# A minibinder for a Paenibacillus DUF2507 protein

The target was a DUF2507 domain-containing protein from Paenibacillus, and the sequence used may represent just one of its domains.

Target sequence: MGNEARLSQNTAILLERARRKGFTDEQLLGIIRSGDVSPLTKVNEEWYTYDDFLTYAAEHGELLEQAVAEGYRITFNTMNGLKIWLETRFGIEEGIDFTRGEGKYTGLTLSEADLEALRSGLAANWVILEEGEASGPKRTVTLSVRALSGLQ

The site combined helical target residues, including Q9, N10, I13, Y56, N80, G81 and I84, with loops carrying E46, W47, Y48, F76 and T78. The binder was a helical protein of 80 residues.

Starting binder: MEEEEIFLSEEEREAVIKILARLARILLKRHPKYPDKIAEFISREKTWKTIAILYRAGASEEDILFDMKFDFLEFLRANQ

The two are predicted to dock like this:
């Protein structure tokens, strides 16, 4: 609450990817506490490798145990990193569930629970703009890069 | 949108050059079948300008490298 865990977008994406691959929070905590990353390296892919997952966090002061147990906020999102995190964290797909624009993502439709997770995790270099009133169980938002909103 | 002119300090220029060199090494290791496409991508004005914008916005080198790897994948897809 007062000392939320801060993660780079790469760390956050790898964490959420591990969850999608079936790793429970208990398993992740066990891996983090042991210092043995080998269970995660078994799900490595070309652009999503875990070899440095624990050592990177240690070098950069990323509180992985707290992030798993209590949540995290991403320190900075790039356009691609945000796309990948949205897709991984929420199980959605660009071009189907949201649309890429110049410095923004539009049409992003999420449940209230997922929207709250977005508010908690999204890096501060982005803003969430809510569109219209809630209708049914989901809401539609636009995500905009904070700096680009002042370039107009 | 107007075309954006970017004037880099010496520090910024050095950082962009370092990041481009690291990016080239990463891409060649991961996509050794596309050396000409990697060279083309690394040489683009858009590529170094994107790096410079991210650097100024406060992105770490690692965040920039992560982002640019996916820009390269999109570049490959668009160019076969």
């Amino acid at each position: 609450m007062g000392n939320e865990a801060r993660l780079s977008q790469n760390t956050a994406i790898l964490l959420e990817r591990a969850r999608r691959k079936g790793f429970t929070d208990e398993q992740l905590l066990g891996i983090i506490r042991s210092g043995d990353v080998s269970p995660l390296t078994k799900v490595n892919e070309e652009w999503y490798t875990y070899d440095d997952f624990l050592t990177y966090a240690a070098e950069h002061g990323e509180l992985l145990e707290q992030a798993v147990a209590e949540g995290y906020r991403i320190t900075f999102n790039t356009m691609n990193g945000l796309k990948i995190w949205l897709e991984t964290r929420f199980g959605i797909e660009e071009g189907i569930d949201f649309t890429r624009g110049e410095g923004k993502y539009t049409g992003l439709t999420l449940s209230e629970a997922d929207l709250e997770a977005l508010r908690s995790g999204l890096a501060a270099n982005w803003v969430i703009l809510e569109e219209g009133e809630a209708s049914g169980p989901k809401r539609t938002v636009t995500l905009s890069v904070r700096a680009l909103s002042g370039l107009q | 949108m107007e075309e954006e002119e970017i004037f880099l300090s010496e520090e910024e220029r050095e950082a962009v050059i370092k990041i481009l060199a690291r990016l080239a090494r990463i891409l060649l290791k991961r996509h050794p079948k596309y050396p000409d496409k990697i060279a083309e991508f690394i040489s683009r004005e858009k590529t170094w300008k994107t790096i410079a914008i991210l650097y100024r916005a406060g992105a770490s080198e690692e965040d920039i490298l992560f982002d640019m790897k996916f820009d390269f994948l999109e570049f490959l897809r668009a160019n076969q």

All structures and effects on binding described here were predicted by computer, and none was measured. Each candidate was built from, and compared with, the best design so far, called the reference. Substitutions always refer to the binder.

## Helix 4 and the F76 flank

The first candidate combined A57I, F66S and L73W. A57 had rested on target F76, F66 on target N10, I13 and I84, and L73 on target W47. Predicted binding was far weaker, and no reliable pose emerged. Serine probably left empty the space the ring had filled, although the two bulkier replacements could also have interfered.

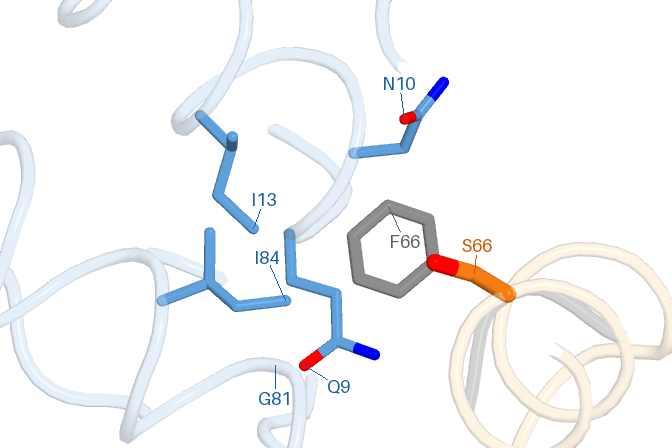
F66S, laid onto the earlier pose near target N10, I13 and I84, with the old side chain gray, the new one orange and target residues blue. Only one of the repeated predictions is pictured each time, with dashes for its possible hydrogen bonds; a bond that most other predictions lack is treated as absent in the text.

Next came R30K, A57Y and A59W. R30 had hydrogen-bonded to the backbone of target E46 and leaned on target W47, while both alanines had touched target F76. The candidate was predicted to bind much more weakly and could not be placed with confidence. Two large rings may have been too much for a space that had held methyl groups.

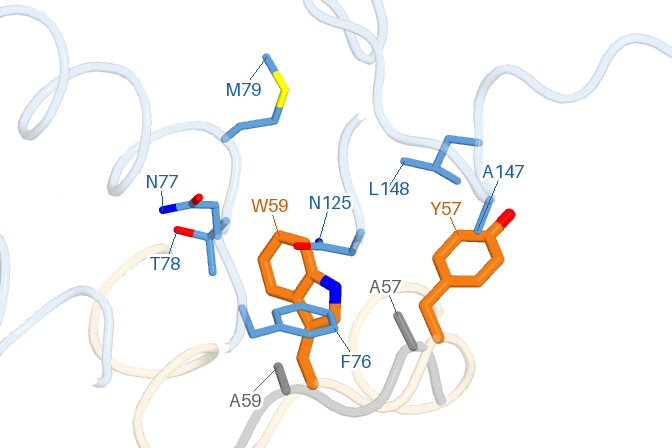
A59W and A57Y, with target F76, T78 and N125.

A59M was paired with F70H, changing an alanine beside target F76 and a ring that lay against target W47, Y48, N80 and I84. Predicted binding fell sharply, with no dependable pose. Histidine, smaller and more polar than phenylalanine, may have suited this largely hydrophobic patch poorly, or methionine may have crowded target F76.

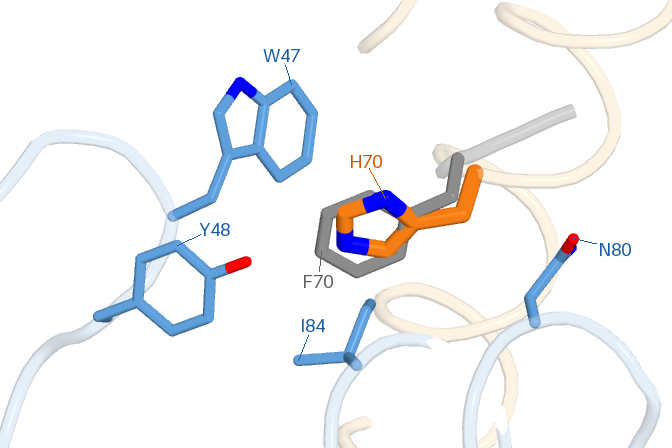
F70H among target W47, Y48, N80 and I84.

K46E, K49N and A57M all fell in helix 3, where neither lysine had a lasting contact and A57 met target F76. Predicted binding was weaker. The binder adopted a different pose, in which its E46 formed a salt bridge with target R100, M57 lay against target F76 and N125, and N49 remained free. These new contacts apparently did not compensate for leaving the original arrangement.

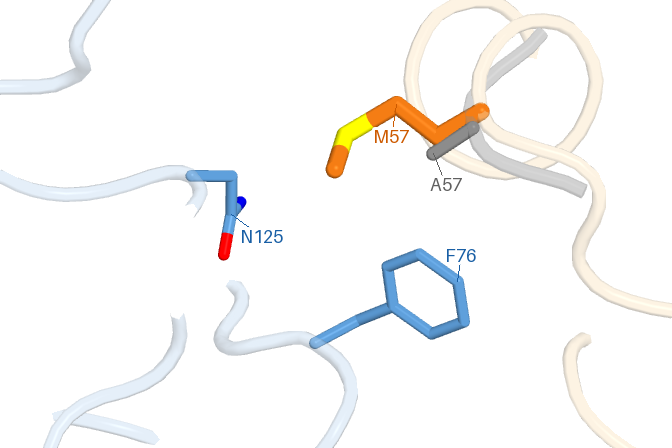
A57M beside target F76 and N125, with the old binder laid onto the new pose.

D63N and F66L altered helix 4. D63 had grazed target S8, Q9, F76 and T78, and F66 had covered target N10, I13 and I84. The result was much weaker predicted binding. The pose shifted, N63 only brushed target N10 and Y56, and L66 retained just target N10. Leucine may have lacked the ring's reach, though removing the neighbouring charge could also have mattered.

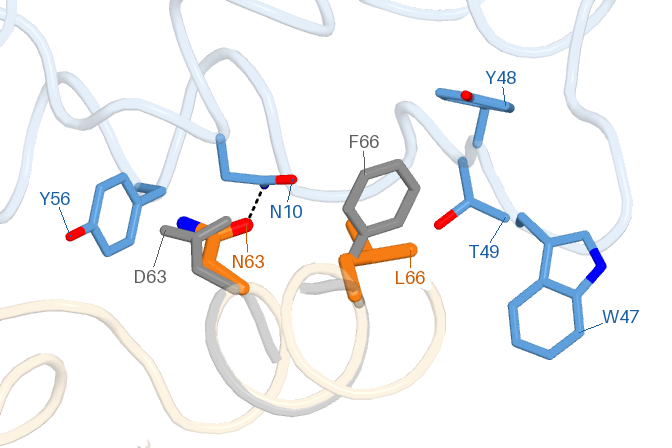
F66L and D63N near target N10, W47 and Y56, with the old binder laid onto the new pose.

## Around T78 and N80

Another candidate carried R30T, L54Q and E62M. R30 had engaged target E46 and W47, L54 had sat on target T78, and E62 had skimmed target Y56. Predicted binding weakened. T30 made no steady contact, Q54 scarcely reached target T78, and M62 stayed marginal. Threonine was probably too short to replace arginine, and glutamine may have been a poorer packing partner than leucine.

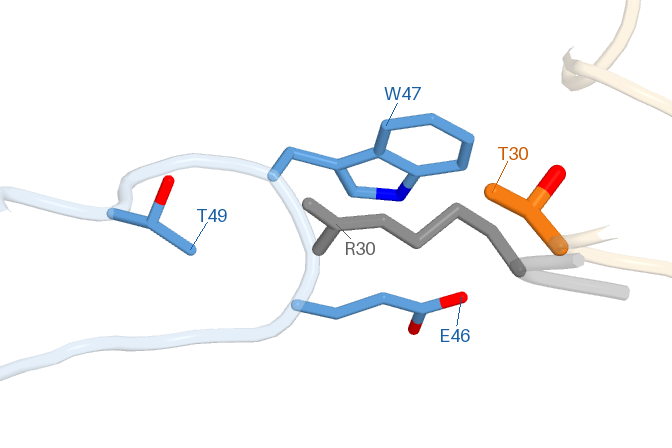
R30T, with target E46, W47 and T49.

D63M and D67E replaced neighbouring aspartates. D63 had touched the site lightly, whereas D67 had hydrogen-bonded to target T78 and N80, including the latter's backbone. Binding was predicted to be far weaker, and the pose was unresolved. Glutamate preserved the charge, but its extra carbon may have misaligned those bonds. The effect of M63 could not be separated from this.

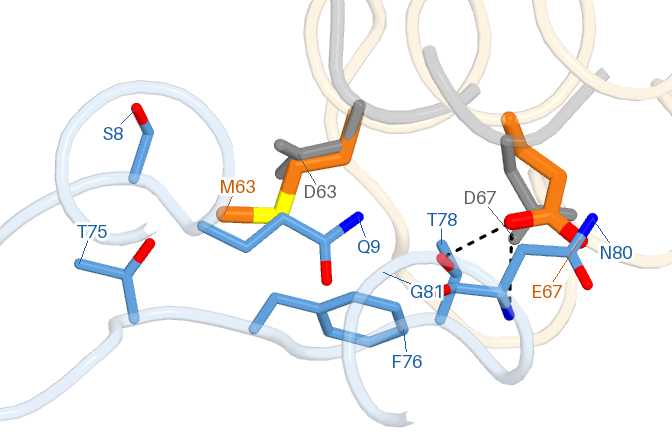
D67E and D63M near target Q9, F76, T78 and N80.

L54M and D71F changed the leucine on target T78 and an aspartate hydrogen-bonded to target N80. This pair gave weaker predicted binding. M54 still met target T78, but F71 only grazed target N80. Elsewhere, D67 gained a bond to the backbone of target G81 and A57 lost target F76. A plausible cost was the hydrogen bond that phenylalanine's side chain could not make.

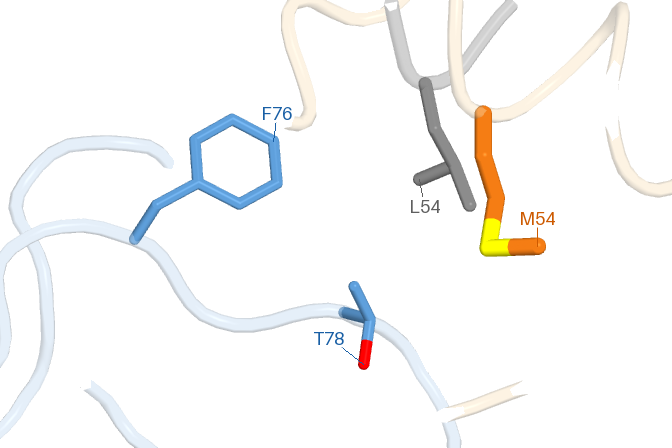
L54M beside target F76 and T78.

L54S and F66T shortened the side chains lying on target T78 and on target N10, I13 and I84, respectively. Predicted binding dropped steeply, and no trustworthy placement was found. Both substitutions exchanged hydrophobic bulk for a small hydroxyl-bearing group, which likely removed too much packing surface.

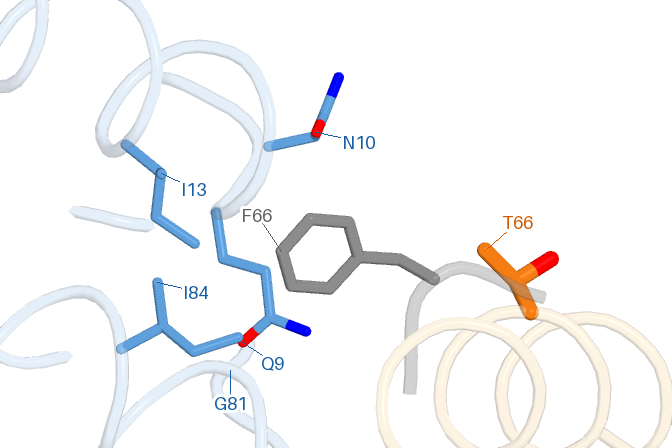
F66T, with target Q9, N10, I13, G81 and I84.

## The Y56 edge and the W47 loop

E62Y was tried with L73M, at positions that had skimmed target Y56 and rested on target W47. Predicted binding was essentially unchanged, so the reference was kept. Y62 lay against target S8, N10 and Y56 and hydrogen-bonded to that N10, while M73 stayed on target W47. D67, however, lost its bond to the backbone of target N80, which may have offset the gains.

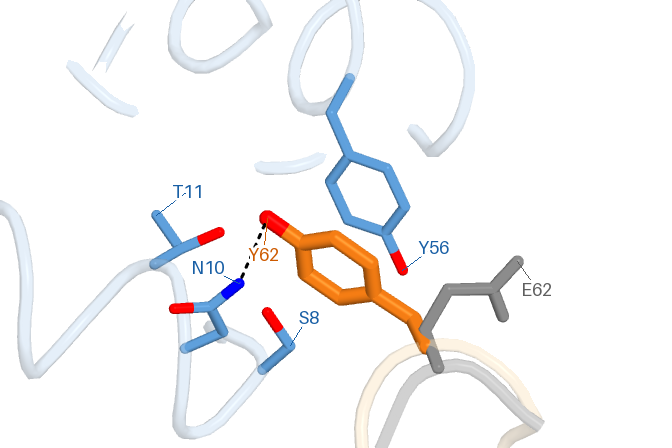
E62Y near target S8, N10 and Y56.

A59M and L73Q changed the residues touching target F76 and W47, respectively. Much weaker binding was predicted, without a credible pose. Both candidates carrying M59 had now fared this way, suggesting limited room there, but a polar glutamine against the target's indole ring might also have been costly.

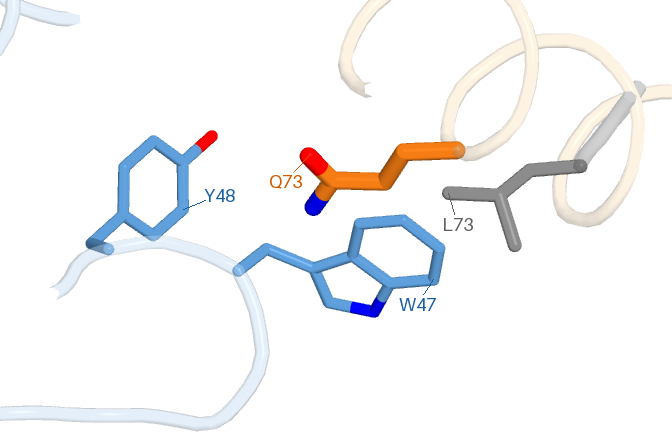
L73Q beside target W47 and Y48.

E62W and L73D returned to the light contact with target Y56 and the leucine on target W47. Predicted binding declined. W62 hydrogen-bonded to target S8 and lay against target N10 and Y56. D73 touched and hydrogen-bonded to target W47, but sat close to target E46. Repulsion between these negative charges may have outweighed the added bonds.

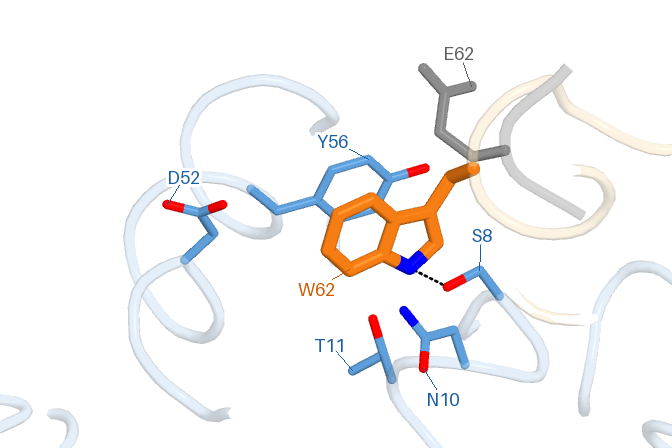
E62W near target S8, N10 and Y56.

A57Q and L73V replaced the alanine on target F76 and the leucine on target W47. Predicted binding was stronger, and this candidate became the reference. Q57 only brushed target F76, V73 maintained the contact with target W47, and K69 gained a hydrogen bond to that tryptophan's backbone. The compact valine may have let helix 4 settle against the loop, though neither substitution was tested alone.

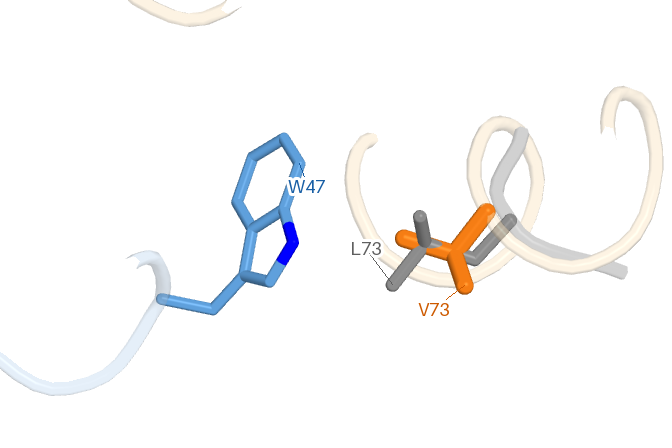
L73V beside target W47.

M1N accompanied H31V. M1 had no steady contact, while H31 had hydrogen-bonded to target E46 and touched both it and target W47. Predicted binding strengthened, and both substitutions were carried forward. N1 remained free, V31 kept only target W47, R30 regained its packing on that ring, and D63 lost contact with target Q9. Hydrophobic cover for the tryptophan may have been worth more than the histidine's hydrogen bond, but a contribution from N1 was not excluded.

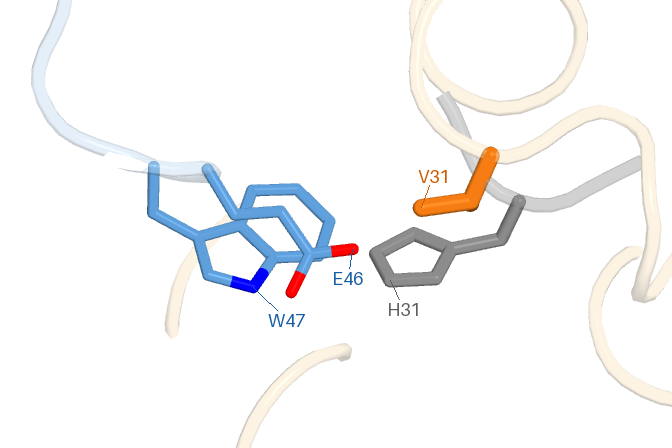
H31V, with target E46 and W47.

## The binding face of helix 4 and its borders

D63H and D71L replaced aspartates that, in the new reference, lay against target F76 and hydrogen-bonded to target N80, respectively. Predicted binding was far weaker, with no convincing pose. Leucine could not supply the bond to target N80, and histidine may have fitted poorly in the space the small aspartate had occupied.

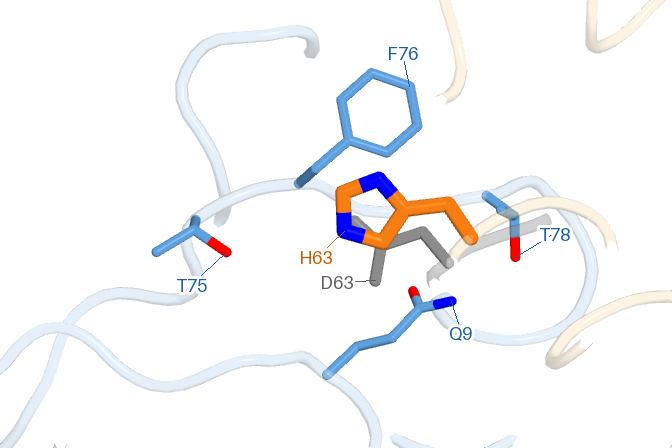
D63H near target Q9, F76 and T78.

Q57F was combined with F66Q. Q57 had grazed target F76 and V145, and F66 had spanned target Q9, N10, I13 and G81. Predicted binding suffered a large loss. F57 met target A147, Q66 held only target N10, and F70 lost target W47. As with leucine earlier, the replacement at 66 missed target I13, suggesting that the ring helped seat the helix.

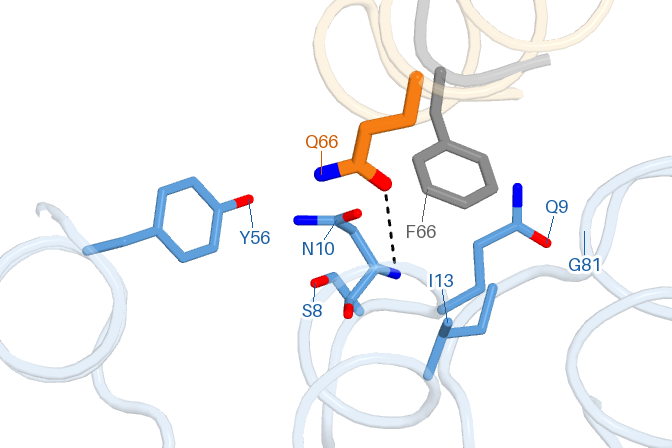
F66Q, with target Q9, N10, I13 and G81.

Q57I, F66L and F70Y changed the glutamine near target F76, the ring over target Q9, N10, I13 and G81, and the ring against target W47, Y48, N80 and I84. The trio was predicted to bind far more weakly. I57 rested on target F76, but L66 kept only target Q9 and N10. Y70 touched target N80, K83 and I84, having left target W47 and Y48. Hydrophobicity at 66 and aromaticity at 70 were apparently insufficient without the right shapes.

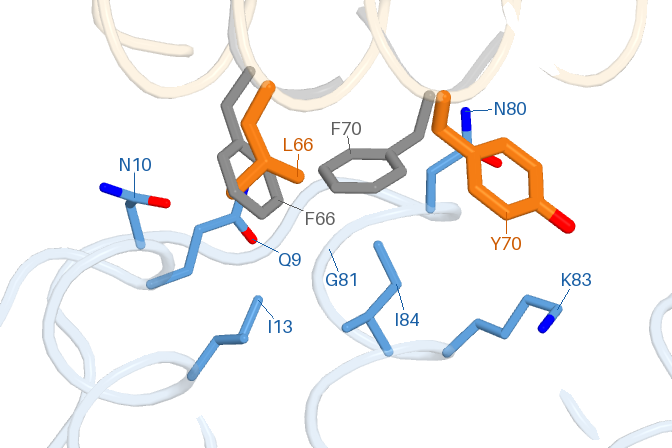
F66L and F70Y near target N10, I13, N80 and I84.

R30K, E62D and L76R lay around the rim. R30 had bonded to the backbone of target E46 and touched target W47, E62 had skimmed target Y56, and binder L76 had no steady partner. Stronger binding was predicted, making this the reference. K30 kept both interactions and added packing on target E46, D62 hydrogen-bonded to target Y56, and R76 brushed target E46 and W47. A better-placed carboxylate and extra positive charge near the target's glutamate may both have helped. The result also suggested that the two aromatic substitutions, rather than R30K, explained the second candidate's loss.

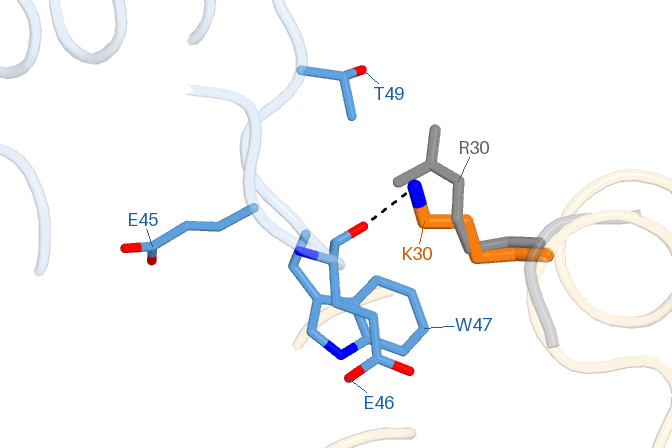
R30K near target E45, E46, W47 and T49.

## What the target favored

The best design carried M1N, R30K, H31V, A57Q, E62D, L73V and L76R. Its predicted binding was far stronger than that of the starting binder, and its interface was modelled with confidence.

Final binder: NEEEEIFLSEEEREAVIKILARLARILLKKVPKYPDKIAEFISREKTWKTIAILYRQGASEDDILFDMKFDFVEFRRANQ

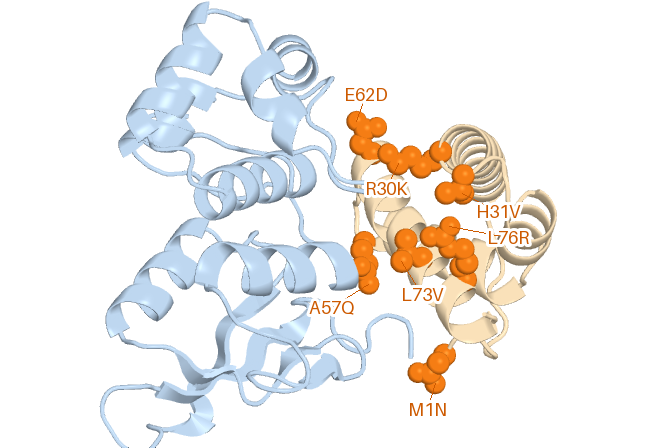
The final complex, with the target pale blue, the binder pale orange and side chains that differ from the start shown as orange spheres.

Because substitutions always came in groups, preferences at single positions remained inferences. The predictions favored a core on binder helix 4, with phenylalanine at 66 over target Q9, N10, I13, G81 and I84, and phenylalanine at 70 against target W47, Y48, N80 and I84. Beside these, aspartates at 67 and 71 supplied hydrogen bonds to the target's T78 and N80 patch. Every candidate that altered one of these positions, or D63, had weaker predicted binding.

Around target W47, the predictions favored compact hydrophobic valines at binder positions 31 and 73, supported by L27 and K69, and a long basic residue at 30 that reached the backbone of target E46. Elsewhere they favored leucine at 54 on target T78, alanine at 59 against target F76, glutamine at 57, and a short aspartate at 62 bonded to target Y56.

They argued against bulk at 59, large hydrophobic groups at 57, and tryptophan or polar residues at 73, including an acid close to target E46. Additional rim contacts alone did not ensure stronger predicted binding, and the gains all came with the phenylalanines and aspartates of the core intact.